The binder covers a mostly helical face of a ferritin-like domain-containing protein from Chryseobacterium, where an exposed hydrophobic strip lies beside a more polar, acidic patch. The structures and binding outcomes described here all come from computation, with nothing measured.

Target sequence: MENTKTVATLNDLLNITNDRIKGFTKVEDKVWDSYPALKLDYNQMVRESKVMRADLIDLINERGGEVDDTSTIAGALHRGWIDVKNSFSGDHAESTIQNVIFGEKAAINSYQEALQNGNLCPQSTIVVANQHMQLQASYQKFENFEKLLN

Starting binder, a 94-residue minibinder: SKEDKKILRKLFKKLLKILQKDKEEYEEEKESATSSDLKEHYEPLIDIAEDIIDIIEDNLDNNKFDEDDFDELEEKIDEVFELERKVRRVKRNQ

Backbone model:
Amino acid sequence: MENTKTVATLNDLLNITNDRIKGFTKVEDKVWDSYPALKLDYNQMVRESKVMRADLIDLINERGGEVDDTSTIAGALHRGWIDVKNSFSGDHAESTIQNVIFGEKAAINSYQEALQNGNLCPQSTIVVANQHMQLQASYQKFENFEKLLN
Amino acid sequence: SKEDKKILRKLFKKLLKILQKDKEEYEEEKESATSSDLKEHYEPLIDIAEDIIDIIEDNLDNNKFDEDDFDELEEKIDEVFELERKVRRVKRNQ
């Protein structure tokens, strides 16, 4: 089966997933002193992101594609900007949570676009749709908490 | 504060290096793009990277670091993300 557009789309989502995982490494453990109720949900999100990464790699390999296991160019800039915001902010824990929420929303939007543009083969569509649902469920928990911060 | 500005200067210098590398990568990708439509989508991305560089350099040169420039930087950096997403969408459809 010709899968060139499927592989390109899966690599795009892989790059975005790698951005998410790199962003998670910037969250310091002391954040959870301020927001202990989110710690278990956050840890689940991190574990799920690593599984999502592995499943995207498997889909690419199964379709004869070359895995592009990199992160996005814009993601590197955003992560550098987070360091500036955290240095300027008076509440590092709140700022950190807001940045996690931003990154997850951006990923949800990218998944939605991938599902709508018709480039995914049927098997990949099922996997990507399932990952999209997982992202939305996890995001909803953090969005509800963000409303309490405001 | 004077100590806060020393920290911000270090972070802005690091950010400038990232941005210069990003701009070079976008320029390289534009040069290797196979269609004029894809090349055109890189132009706003390169332009906004230049705008961000200018703001960072002005703050470093004048030791400013004011809130209005921080708001502008955040807006423009968010826009880089959206513009790159458009480029990635066009690339997927080639």

The binder's first and third helices lie along target Ile73, Leu77, Trp81, Val84 and Phe88, and the end of the third reaches target Asp12 and Glu113. The starting design is the current lead until a mutant displaces it.

F12Y+F70L alters a first-helix phenylalanine resting on target Val84 and a third-helix one against target Trp81 and Phe88. Predicted binding is essentially unchanged, and the lead stays. Both replacements keep those partners, suggesting that other hydrophobic shapes serve here.

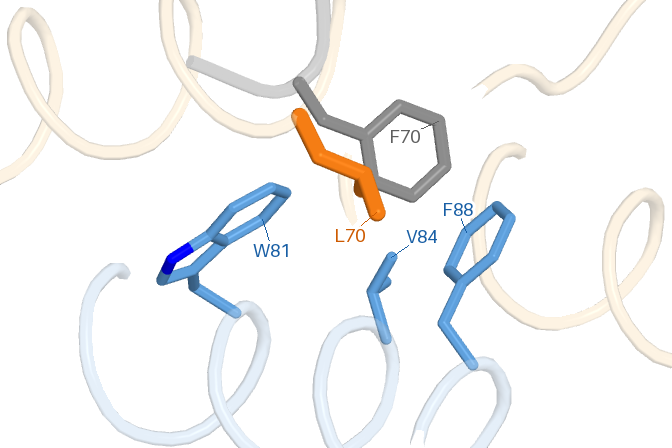
F70L beside target Trp81, Val84 and Phe88, with the old side chain gray, the new one orange and target residues blue. The close-ups each come from a single predicted structure, whose polar contacts are dashed; the text counts only contacts that most of the models share.

D22N+R92I replaces a first-helix aspartate against target Ile73 and a third-helix arginine that touches target Thr9 and forms salt bridges with Asp12 and Glu113. The modelled interface improves, and this becomes the current lead. Binder Asn22 hydrogen-bonds to the backbone of target Ile73, while Ile92 packs against target Ala8 and Asp12. Either the amide, a donor where aspartate has none, or the compact packing could outweigh the lost salt bridges.

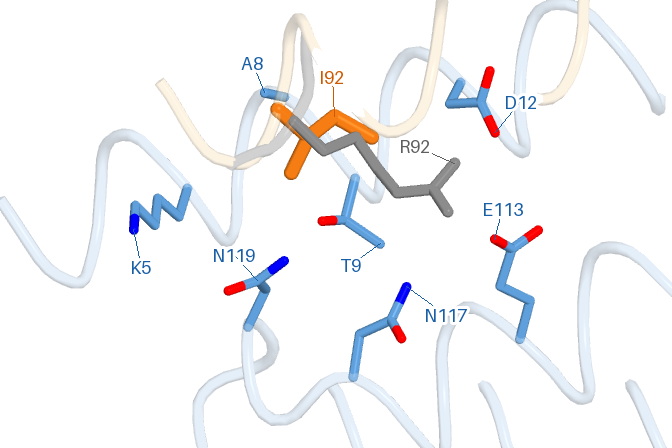
R92I near target Ala8, Thr9, Asp12 and Glu113.

L19F+R85E changes a leucine on target Leu77 and an arginine paired with target Glu113. The mutant is far less likely to bind, by the model, and is dropped. No reliable pose emerges, so one can only speculate that the ring crowds the interface or the two glutamates repel.

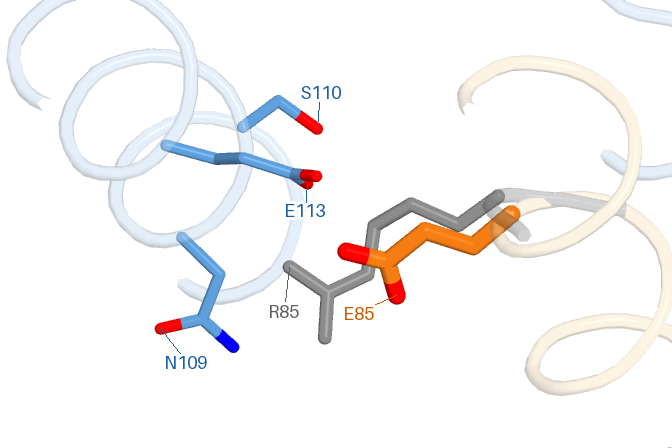
R85E with target Asn109, Ser110 and Glu113.

In L15H+E29R, the first-helix leucine sits on target Leu77, Gly80 and Trp81, while the glutamate just grazes target Ile73. Predicted affinity falls sharply, so neither mutation is kept. Binder His15 contacts only target Gly80, hydrogen-bonding to its backbone, and Arg29 remains peripheral. Binder Ile18 and Asn22 also lose contacts. A polar ring probably covers this greasy patch poorly.

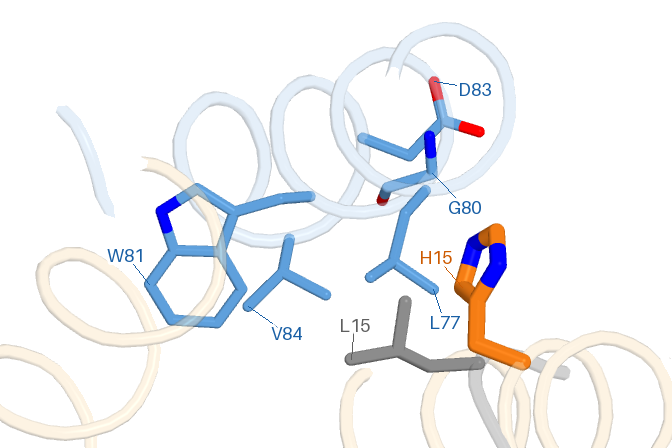
L15H against target Leu77, Gly80 and Trp81.

K14N+E84Y removes a lysine paired with target Asp83 and a third-helix glutamate hydrogen-bonded to the backbone of target Ala74. Predicted binding is weaker, and the lead stands. Binder Asn14 finds no steady partner, and Tyr84 lies across target Thr72, Ile73 and Ala74 without the hydrogen bond. The added packing apparently cannot repay the polar losses.

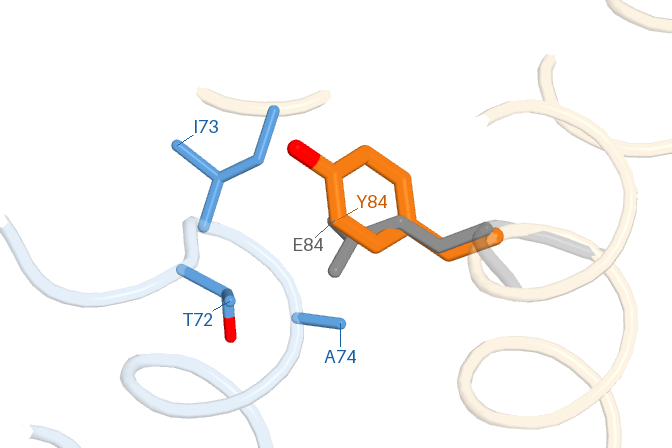
E84Y beside target Thr72, Ile73 and Ala74.

L15A+I18P revisits the leucine over target Leu77, Gly80 and Trp81, along with the isoleucine a turn away on target Ala76 and Leu77. The modelled interface deteriorates badly, and the pair is discarded. Neither new residue holds a contact. Alanine is probably too short, and proline, lacking a backbone NH, may distort the helix.

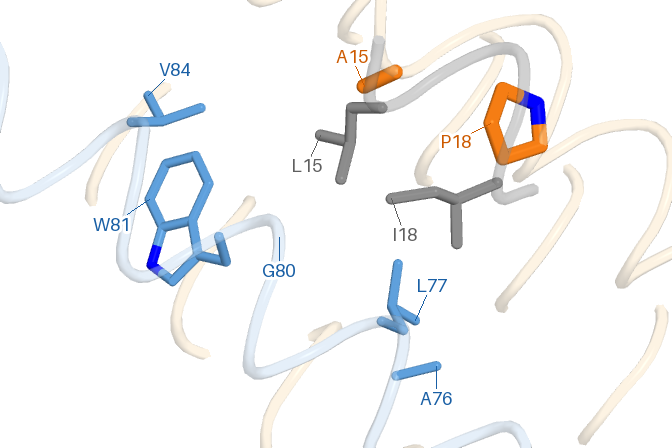
L15A and I18P opposite target Ala76, Leu77, Gly80 and Trp81.

E84I+R85H takes the neighbours that bond to the backbone of target Ala74 and to target Glu113. Predicted affinity is much lower, leaving the lead in place. Binder Ile84 merely packs on target Ala74. His85 touches target Ser110 and hydrogen-bonds to Glu113, but both its own salt bridge and that of binder Arg89 are gone. The polar anchoring seems to suffer on both sides.

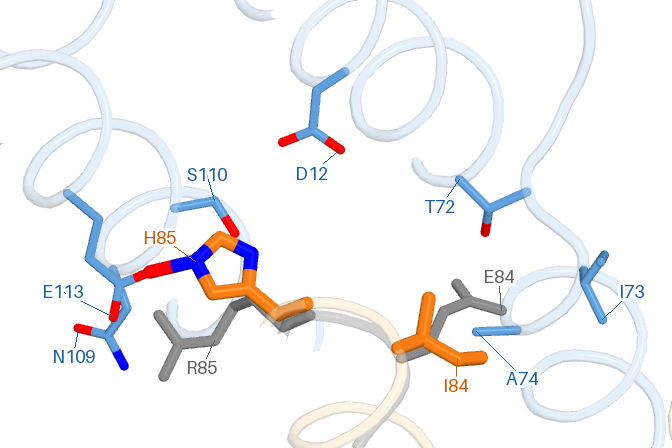
E84I and R85H with target Ala74, Ser110 and Glu113.

I77Y+I92Y swaps two third-helix isoleucines, one on target Leu77 and Trp81, the other on target Ala8 and Asp12. By the model, binding becomes far less likely, and the mutant is set aside. Binder Tyr77 keeps its partners, but binder Leu15 and Val80 lose target Leu77, while Tyr92 reaches target Asn11 and Asp68. The larger rings may disturb the fit around them.

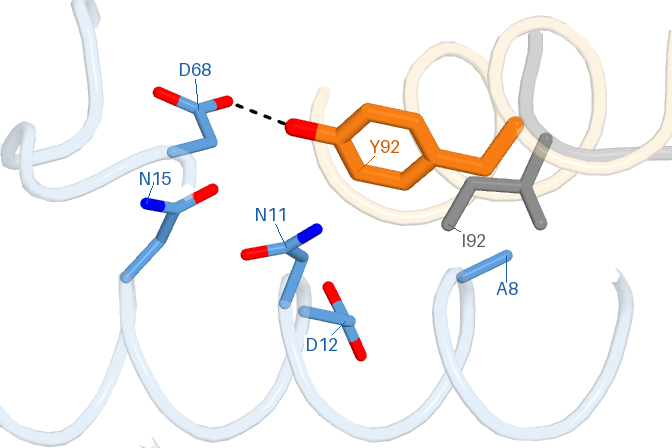
I92Y near target Ala8, Asn11 and Asp68, with the old binder laid onto the new pose.

L19Y+E29D again replaces the leucine on target Leu77 and shortens the glutamate skimming target Ile73. Predicted binding is much weaker, and neither is retained. The model cannot place the binder confidently. Both aromatic substitutions at binder position 19 have ended this way, hinting at limited room, though neither came alone.

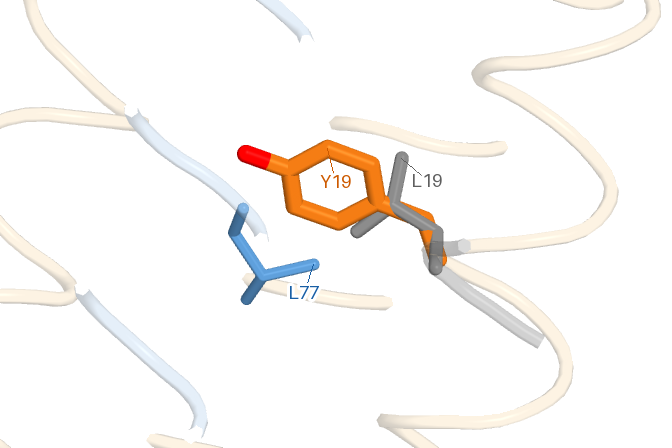
L19Y with target Leu77.

E67Q+R89Q neutralizes two third-helix residues, a glutamate with no steady contact and an arginine paired with target Glu113. Predicted affinity is higher, and this is now the current lead. Binder Gln67 settles against target Phe88. Gln89 still touches target Glu113 and hydrogen-bonds to Asn117, while binder Arg88 gains a bond to target Ser110. Neutral amides plausibly suit these edges, though their contributions cannot be separated.

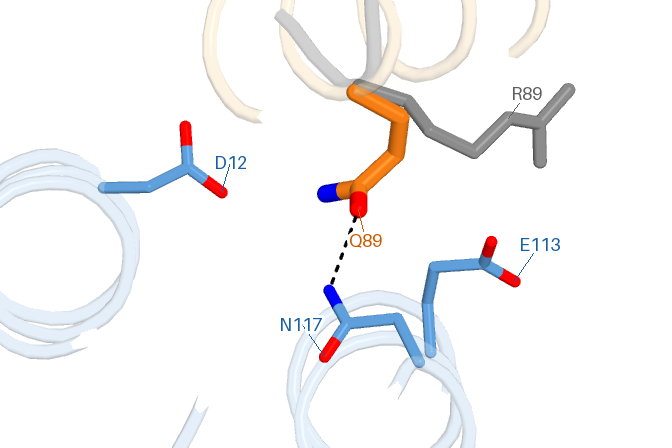
R89Q beside target Asp12, Glu113 and Asn117.

I7L+F81L changes a first-helix isoleucine brushing target Ser87 and a third-helix phenylalanine on target Ala74, His78 and Phe102. The modelled interface is about as good, and the lead is retained. Binder Leu7 now packs on target Ser87, and Leu81 keeps the ring's partners, so aromaticity looks dispensable there.

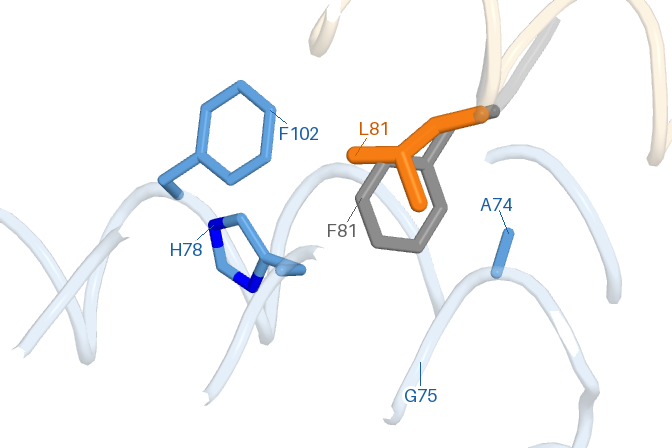
F81L among target Ala74, His78 and Phe102.

F70V+F81Q replaces that same ring and the one against target Trp81, Val84 and Phe88. Predicted affinity hardly moves, so the lead stays. Binder Val70 holds target Trp81 and Phe88, while Gln81 retains only Phe102. The lost packing seems to matter little.

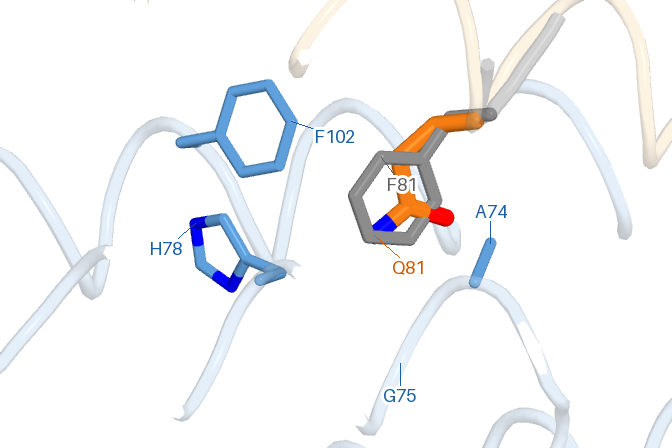
F81Q among target Ala74, His78 and Phe102.

E25V+V80L alters a first-helix glutamate on target Ile73 and a third-helix valine on target Leu77. The mutant is about as likely to bind, by the model, and is not adopted. Binder Val25 keeps its contact and Leu80 adds target Ala74, so both sites appear to accept modest changes.

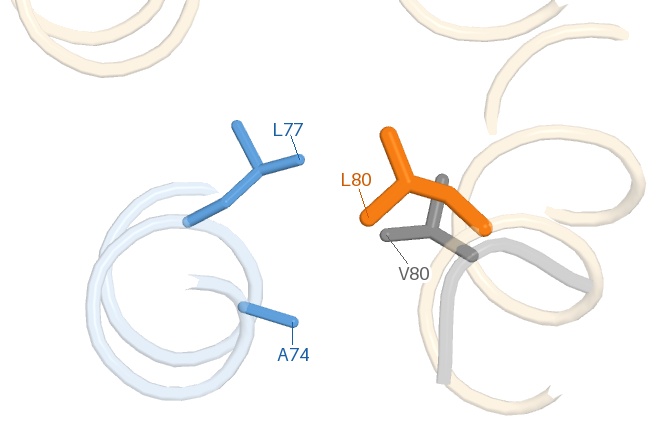
V80L against target Ala74 and Leu77.

I18V+I92W trims the isoleucine on target Ala76 and enlarges the one on target Ala8 and Asp12. The modelled interface deteriorates, and the lead holds. Binder Val18 keeps its contact, while Trp92 spreads across target Thr9, Asp12, Glu113, Ala114 and Asn117. However, binder Arg88 loses its salt bridge to target Asp12, and Gln89 and Asn93 lose their bonds to target Asn117 and Asn119. The indole may gain its contacts at its neighbours' expense.

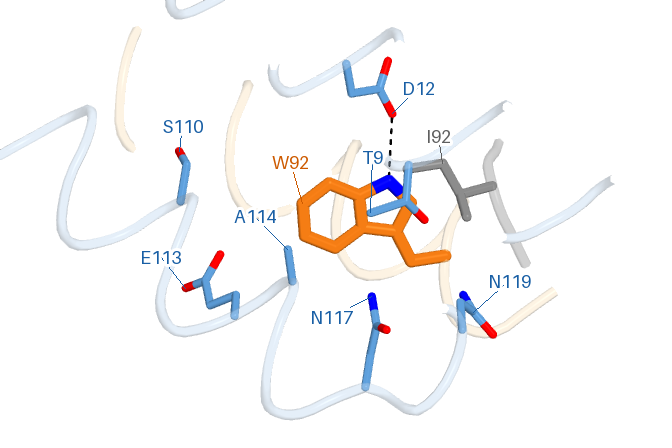
I92W with target Thr9, Asp12, Glu113 and Asn117.

E29R+D78P changes the glutamate grazing target Ile73 and a third-helix aspartate against target Phe102. Predicted binding is much the same, and the lead is unchanged. Binder Arg29 packs on target Ile73, and Pro78 keeps Phe102, though the contacts do not explain why a helical proline is tolerated. This also points to L15H as the likelier liability in L15H+E29R.

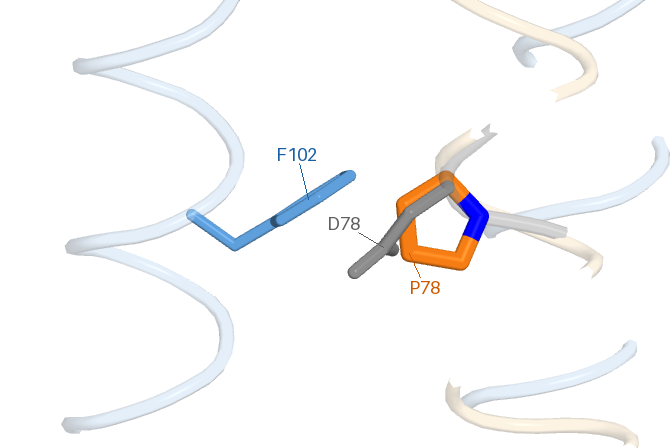
D78P next to target Phe102.

Y26E+I92A replaces a first-helix tyrosine on target Ile73 and the isoleucine on target Ala8 and Asp12. Predicted affinity drops steeply, and both are rejected. Binder Glu26 scarcely reaches target Ile73, and Ala92 offers only a backbone hydrogen bond to target Asn119. Binder Arg88 again loses its salt bridge. Lost hydrophobic cover at either site could be responsible.

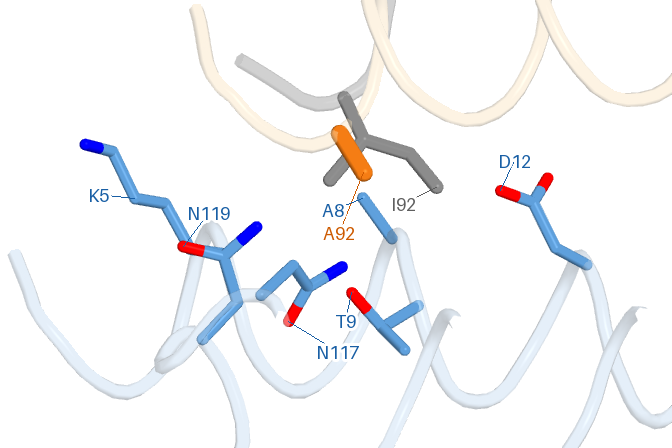
I92A near target Ala8, Asp12 and Asn119.

E74N+E84M removes two third-helix glutamates, one lying on target Trp81 and paired with Lys85, the other bonded to the backbone of target Ala74. The modelled interface is far poorer, so the lead remains. Binder Asn74 hydrogen-bonds to target Trp81 but forfeits the salt bridge. Met84, like tyrosine and isoleucine before it, packs without the backbone bond, a recurring loss that suggests the carboxylate matters.

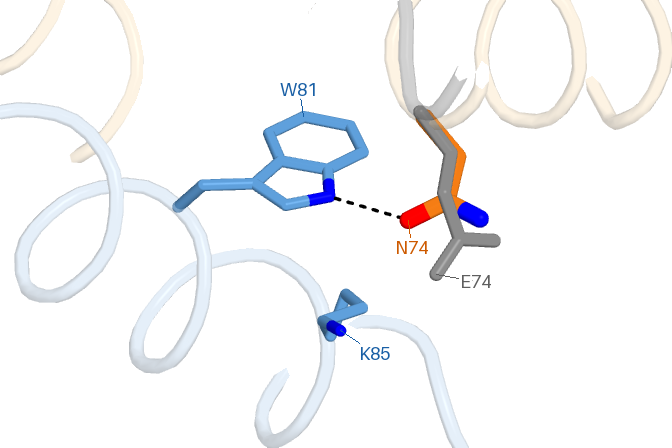
E74N beside target Trp81 and Lys85.

I52M+F65Y changes a second-helix isoleucine with no steady target contact and a loop phenylalanine just brushing target Phe88. Predicted binding is stronger, and the mutant takes the lead. Binder Met52 reaches target Leu77, although binder Leu15 loses that contact, and Tyr65 stays marginal. The long, flexible methionine is a plausible contributor, but it is not tested alone.

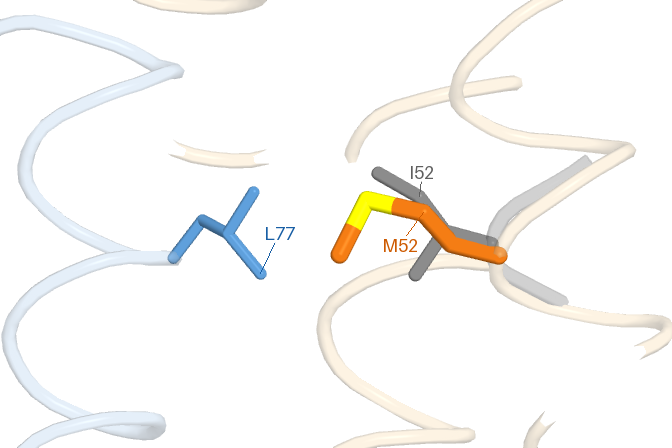
I52M with target Leu77.

This is the best design overall. It carries D22N+I52M+F65Y+E67Q+R89Q+R92I and is far more likely to bind, by the model, than the starting design, with a confidently predicted interface.

Final binder: SKEDKKILRKLFKKLLKILQKNKEEYEEEKESATSSDLKEHYEPLIDIAEDMIDIIEDNLDNNKYDQDDFDELEEKIDEVFELERKVRQVKINQ

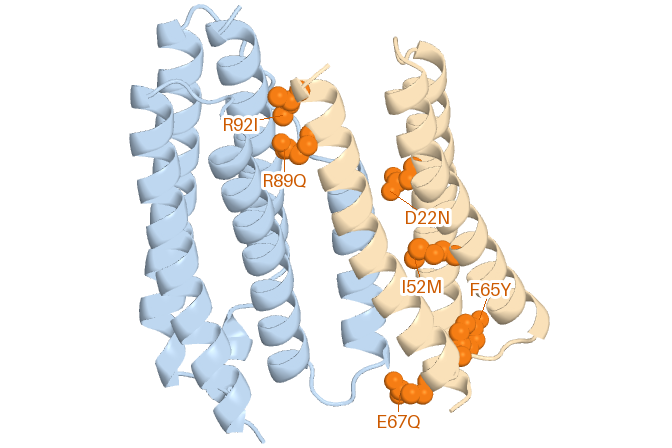
The final complex, with the target pale blue, the binder pale orange and side chains that differ from the start as orange spheres.

Because the mutations came in pairs, what this target wants is an inference. Over target Leu77, Gly80 and Trp81, the predictions favor aliphatic or flexible hydrophobes, namely binder Leu15, Leu19, Met52 and Ile77. Around target Ile73 and Ala74, they favor binder Tyr26 for cover and Asn22 and Glu84 for backbone hydrogen bonds. They also favor complementary charges, with binder Lys14, Glu74, Arg85 and Arg88 facing target Asp83, Lys85, Glu113 and Asp12, respectively. At the edges, neutral Gln67 and Gln89 and a medium-sized Ile92 fare well, while binder positions 70 and 81 accept smaller side chains.

The predictions argue against aromatic bulk at binder positions 19, 77 and 92, alanine at 15 or 92, histidine at 15 and proline at 18. They likewise disfavor an acid opposite target Glu113, and trading the backbone hydrogen bond of binder Glu84 for packing alone.